The target was a DUF2023 domain-containing protein from Hyphomicrobiales.

Target sequence: MDQPDPVISVSGRIVNHSLYELDKGVRQLFMLTVSWADLPGVVARLGAERVDHYVHRLNDSRVNLFFGRPALVETVRRFVDKPLCELTAEEDFMLGALLGYDREQQCRRYLERTATAEHRDHAAGAAASPVSLC

Starting minibinder: SEIEEEIEDYAEFLIDLIEQLLIDIIDFGEAVKKAIKNGGEGLIETIGYYISTILYEINQIQYTKNFIEELIEQL

This is the structural model for those sequences.
Amino acid sequence: MDQPDPVISVSGRIVNHSLYELDKGVRQLFMLTVSWADLPGVVARLGAERVDHYVHRLNDSRVNLFFGRPALVETVRRFVDKPLCELTAEEDFMLGALLGYDREQQCRRYLERTATAEHRDHAAGAAASPVSLC
Amino acid sequence: SEIEEEIEDYAEFLIDLIEQLLIDIIDFGEAVKKAIKNGGEGLIETIGYYISTILYEINQIQYTKNFIEELIEQL
């Protein structure tokens, strides 16, 4: 019904499709990076649709906006209380799972992060790897 | 068909996700330039914040690609 006007922003189009997926039950939690200037419009749209959200600061200009089903949004609010780069390997895995990302890919990412930590312990005197830029 | 229409909808969504990623990459470059201009203050934090966010955006793109592949298998 509410087909977006051709001038609607990229963020608005992504929200539209995310809400379509939410209504169909395909996914229940979404993440969208937007500017602080664009945030009020997106939040107003989510409010009109009665969709819960969590505003996660990226920096002075950008925000990571989480939105979706109440239980998933509340879970994210509790452990994503720090920059995404500061999430533990376990927290990172949990967030990817909540976002519905590919299970095998998330496992490979987790194994890589935990293997890097083990390698760093064994190579304590070696040159620093490009140290997880989170 | 309904499946073909769904594929088109997801392809448009994928294009939008890629556009959003490009916007964030450009913004990342601008943020790095500003950090360097300020003597490198906050440079490492800036790189970490943007890299982490970009990785999640790439995962979202990969999820969408996989979903399209599944829809195509239903044709």

All structures, and every gain, loss or tie in binding, were computed rather than measured.

The first mutant combined E to R at position 6, D to K at 16, Q to M at 20 and I to L at 23, and showed a predicted loss in affinity. The binder docked differently, giving up the salt bridges from E6 and D16 to target K24 and R13. Reversing those charges was a plausible cause, though no mutation was isolated. The starting sequence remained the working design.

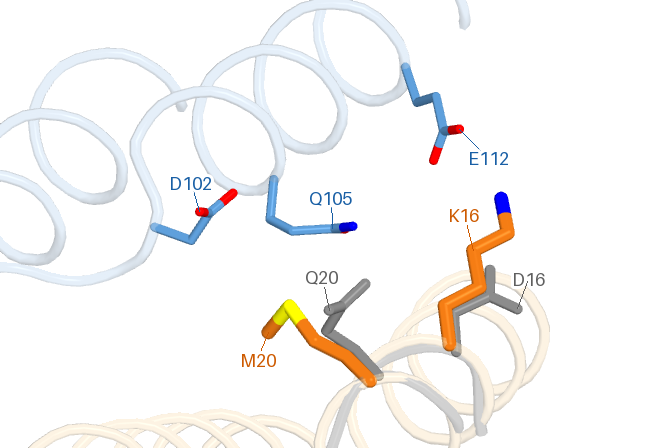
Q to M at position 20 and D to K at 16 (old side chains gray, new orange), with target D102, Q105 and E112 in blue. In every panel, a dashed line is a polar contact in that particular model; the text counts only contacts that most of the models share.

The binder bearing Y to R at position 56 was predicted to engage the target less tightly than the working design. On helix 2, Y56 had nestled among target M31, L84, L95, L99 and Y101. Arginine formed a salt bridge with target D92 but lost some of that packing and approached the target's positive R109. The largely hydrophobic site seemed to suit tyrosine better, and Y56 stayed.

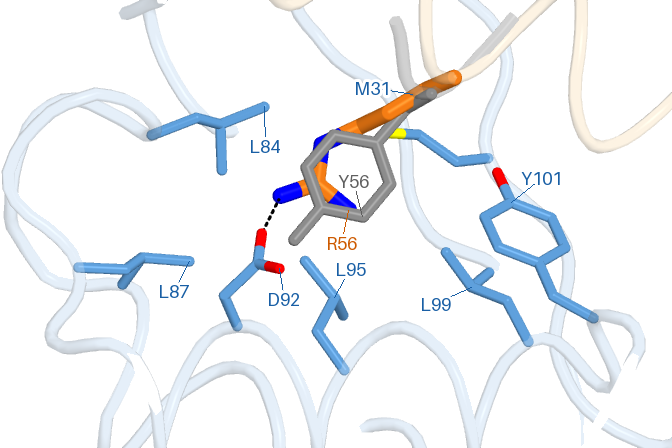
Y to R at position 56, with target M31, L84, D92, L95, L99 and Y101.

For modelled binding, D to K at position 9, D to N at 27, Q to K at 60 and Q to I at 62 were together strongly detrimental. No reliable complex emerged, and the set was dropped. The original residues had made only modest contacts, which did not explain so large a loss.

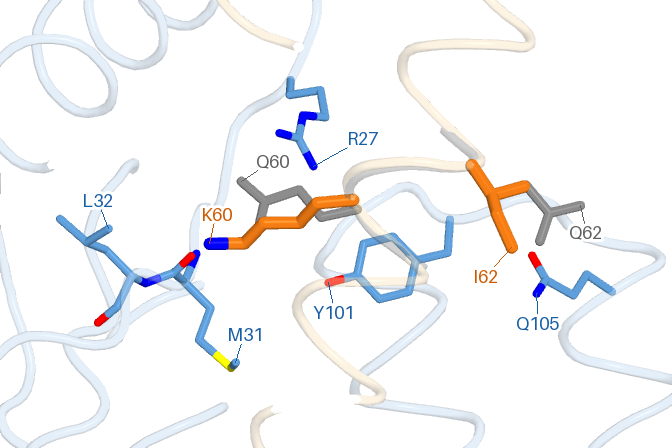
Q to K at position 60 and Q to I at 62, overlaid on the earlier pose with target R27, Y101 and Q105.

T to I at position 53 improved predicted binding. In the middle of helix 2, threonine had rested against target T33, while isoleucine also reached target M31 and L58. The larger, nonpolar side chain probably filled this hydrophobic patch better. I53 entered the working design.

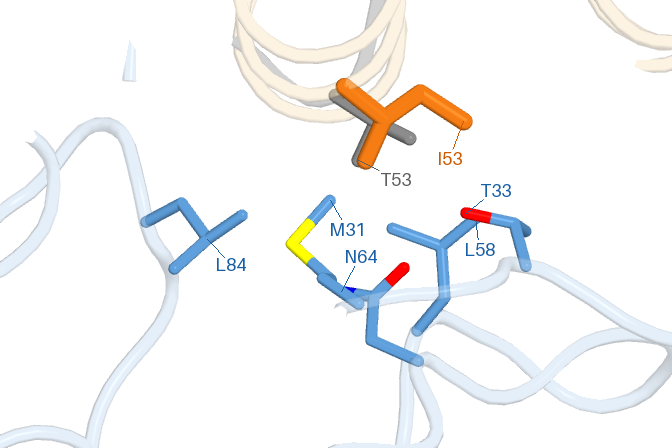
T to I at position 53, with target M31, T33 and L58.

With D to W at position 16 introduced, computed affinity fell sharply, and the binder could not be placed with confidence. On helix 1, D16 had lain against target R13 and I14, pairing with the arginine's charge. Lost charge, added bulk or both may have been responsible. D16 was retained.

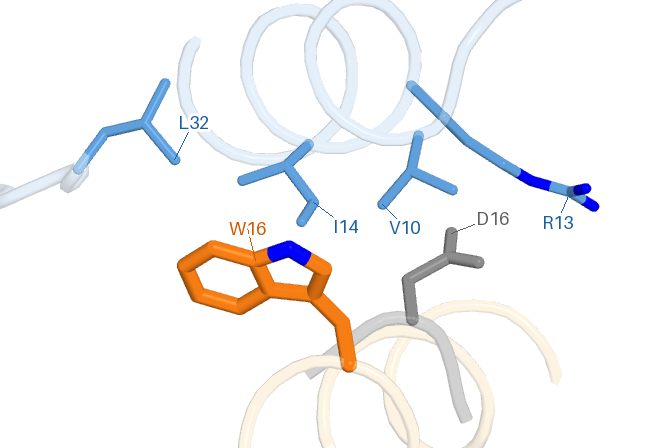
D to W at position 16, with target V10, R13, I14 and L32.

Next came Y to A at position 50. Predicted verdict: an impaired binder. Y50 had leaned on target L58 and hydrogen-bonded to target N59, and alanine was apparently too short to keep any lasting contact. The bond from binder Q20 to the target T33 backbone also disappeared. Y50 stayed.

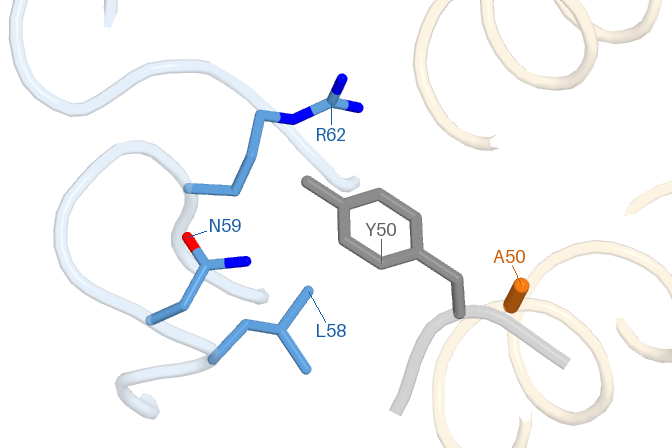
Y to A at position 50, with target L58, N59 and R62.

The mutant with F to Q at position 13 showed a large predicted loss in affinity, with no dependable docking arrangement. The helix 1 ring had covered target I14 and H17, a surface that flexible, polar glutamine presumably matched poorly. The mutation was discarded.

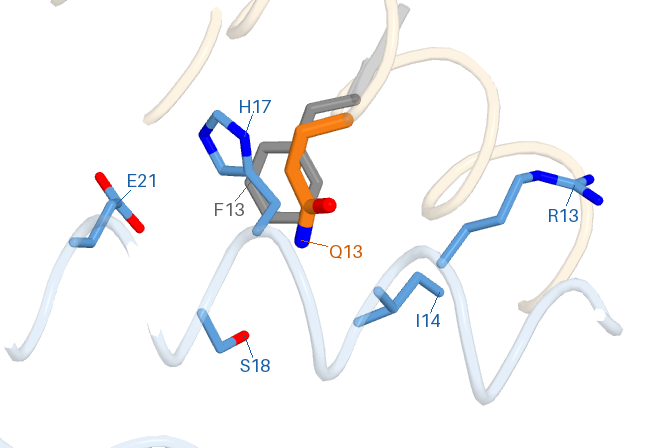
F to Q at position 13, overlaid on the earlier pose with target I14 and H17.

With Q to D at position 62, the binder was expected to hold the target about as tightly as the working design. Either side chain hydrogen-bonded to target Q105, which may explain why length and charge mattered little. Binder Q62 was kept.

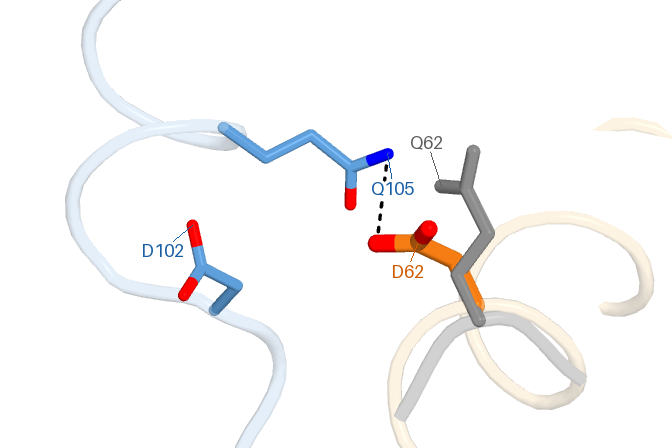
Q to D at position 62, with target D102 and Q105.

For predicted binding, D to A at position 27 was essentially neutral. Aspartate had rested on target R62, which alanine only grazed, while binder D24 regained contact with target T33. The D27 side chain appeared dispensable, but the working design was unchanged.

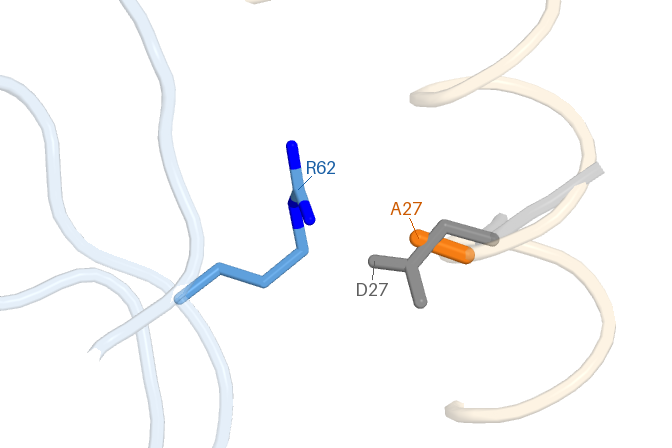
D to A at position 27, with target R62.

Combining E to D at position 45, Y to F at 50, S to V at 52 and Y to F at 56 greatly weakened modelled binding. The mutations at 50, 52 and 56 removed hydroxyls, and the hydrogen bonds to target N59, the C85 backbone and D92 vanished as the binder shifted. Those bonds may have held helix 2 in register, though individual effects could not be separated. None of the mutations was kept.

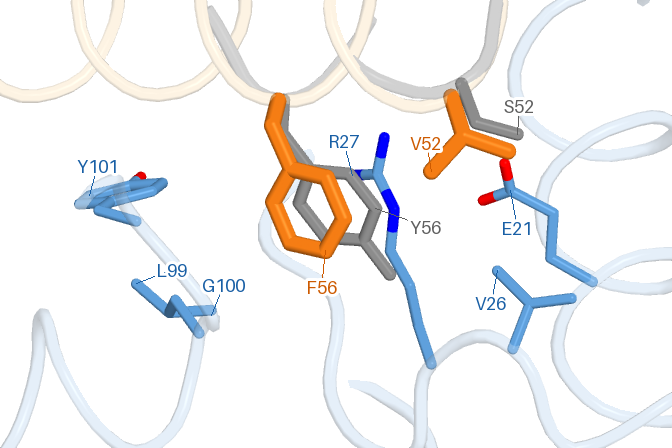
Y to F at position 56 and S to V at 52, with target R27, L99, G100 and Y101.

After N to G at position 59, predicted affinity rose. Asparagine had pressed against target Y101, which glycine scarcely reached. Binder Q60 took up contact with that ring, and binder Y63 and N66 gained hydrogen bonds to target E21 and D102, respectively. Removing the side chain may have let this end of helix 2 settle closer. G59 joined the working design.

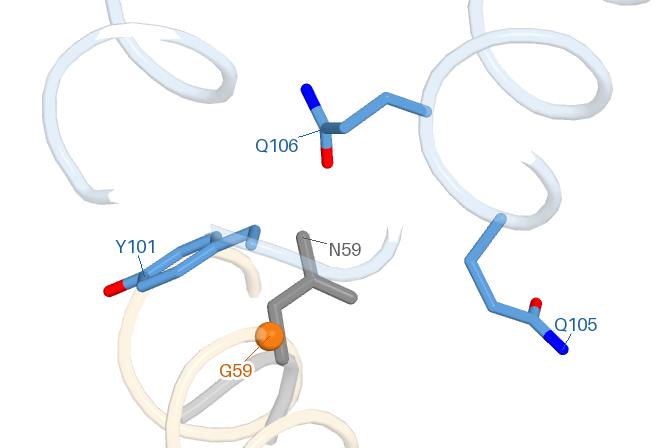
N to G at position 59, with target Y101, Q105 and Q106.

For E to L at position 19, the computed verdict was a roughly equivalent binder. Leucine kept the contact with target V10 but lost the salt bridge to target R13. New packing, including binder I23 against target V10, may have compensated. The mutant was not adopted.

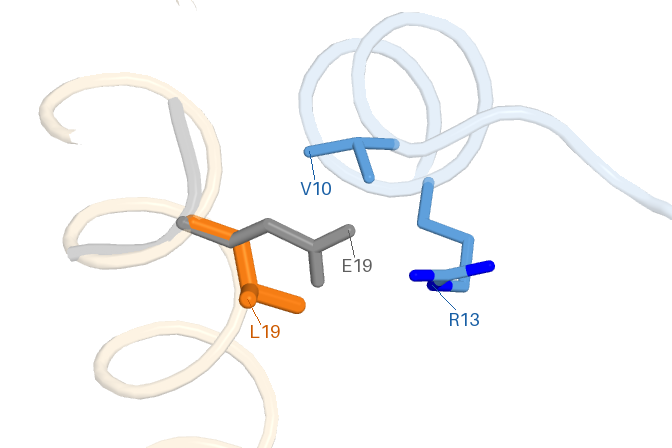
E to L at position 19, with target V10 and R13.

A mutant joining E to L at position 19 with E to K at 45, Y to E at 49 and S to R at 52 gave a predicted gain in affinity. Position 45, previously without a lasting partner, now met target P83. Binder E49 preserved the tyrosine's packing and added hydrogen bonds to the target backbone at L84 and C85. Binder R52 traded serine's bond to the target C85 backbone for a salt bridge with target D92, despite the target's nearby R109 and R113. Since L19 alone had been neutral, the helix 2 mutations probably contributed, but none could be singled out. All four were carried forward.

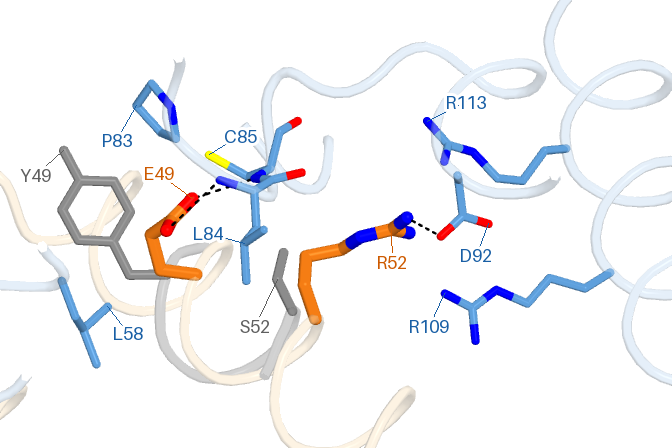
Y to E at position 49 and S to R at 52, with target P83, L84, C85, D92, R109 and R113.

The binder carrying E to I at position 6, F to D at 13, R to S at 52 and Y to S at 56 was predicted to bind far less tightly than the working design. It adopted another pose, without the aromatic packing of F13 and Y56 or the salt bridges to target K24 and D92. Stripping anchors from both helices was the likely cause, and the set was dropped.

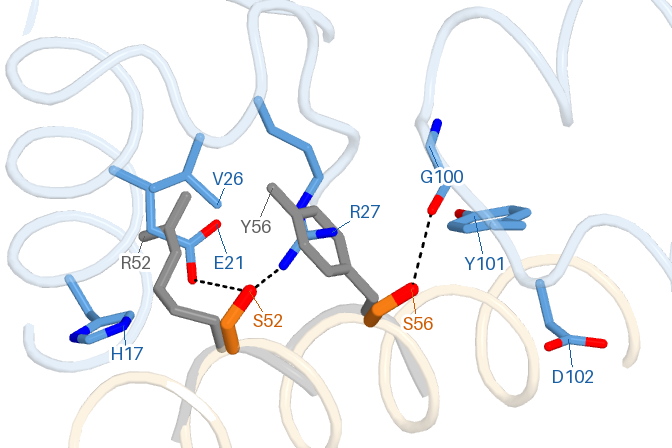
R to S at position 52 and Y to S at 56, with target E21, R27, G100 and Y101.

Together, E to M at position 6, Y to E at 10, Y to I at 56 and Q to E at 60 were about neutral for computed binding. Position 6 lost its salt bridge to target K24, and binder E10 hydrogen-bonded to target H17 but sat near the target's like-charged E21. Binder I56 lacked the bond to target D92 yet packed against target M31 and L99, while binder E60 bonded to the target M31 backbone. Gains and losses may have cancelled, and the working design stood.

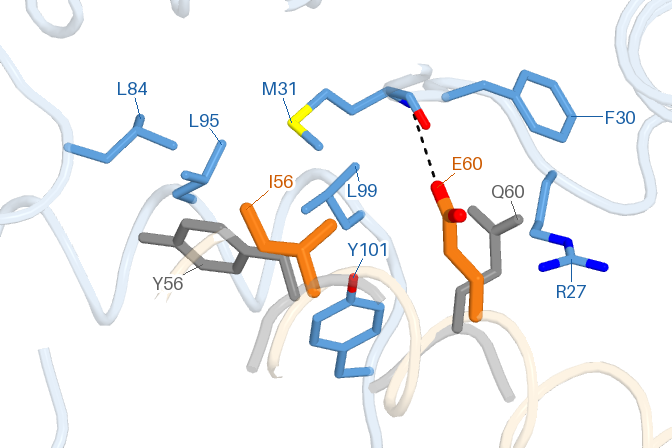
Y to I at position 56 and Q to E at 60, with target R27, M31, L99 and Y101.

D to P at position 27 severely weakened predicted binding, leaving no trustworthy pose. Binder D27 had by then formed a salt bridge with target R62. Because alanine had been tolerated earlier, distortion of helix 1 by proline seemed a likelier cause than the missing charge. D27 was retained.

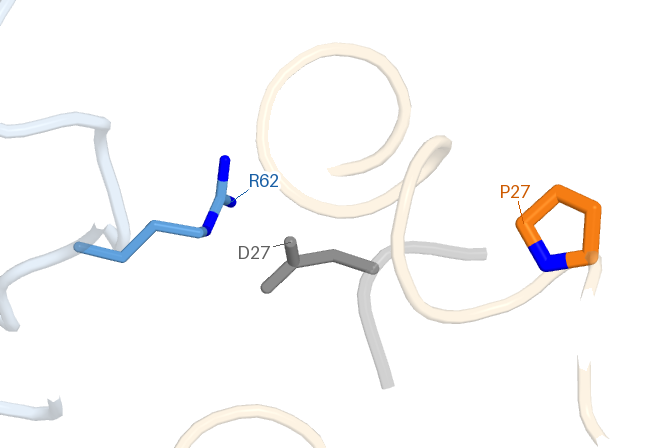
D to P at position 27, overlaid on the earlier pose with target R62.

The best design carried E to L at position 19, E to K at 45, Y to E at 49, S to R at 52, T to I at 53 and N to G at 59. It was predicted to bind far better than the start, with a confidently modelled interface.

Final sequence: SEIEEEIEDYAEFLIDLILQLLIDIIDFGEAVKKAIKNGGEGLIKTIGEYIRIILYEIGQIQYTKNFIEELIEQL

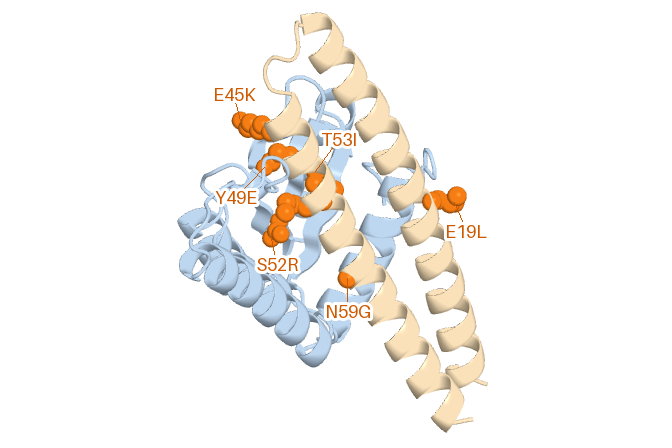
The final complex, with the target pale blue, the binder pale orange and side chains that differ from the start as orange spheres.

On binder helix 1, the predictions favored an aromatic F13 against target I14 and H17, and an acidic D16 beside target R13. On helix 2, they favored Y50 at target L58 and N59, a nonpolar I53 near target T33 and L58, and hydrophobic bulk at position 56 against target M31. Tyrosine served there, and isoleucine was tolerated alongside other mutations. Glycine was preferred to asparagine at binder position 59, next to target Y101. Binder K45, E49 and R52 were favored as a group, introduced with L19, and engaged target P83 to C85 and D92.

Binder positions 19, 27 and 62 allowed some variation. The predictions disfavored proline at 27, glutamine at 13, tryptophan at 16, alanine at 50 and arginine at 56. They also disfavored combinations that reversed the acidic charges on helix 1 or removed the hydroxyls at 50, 52 and 56 together.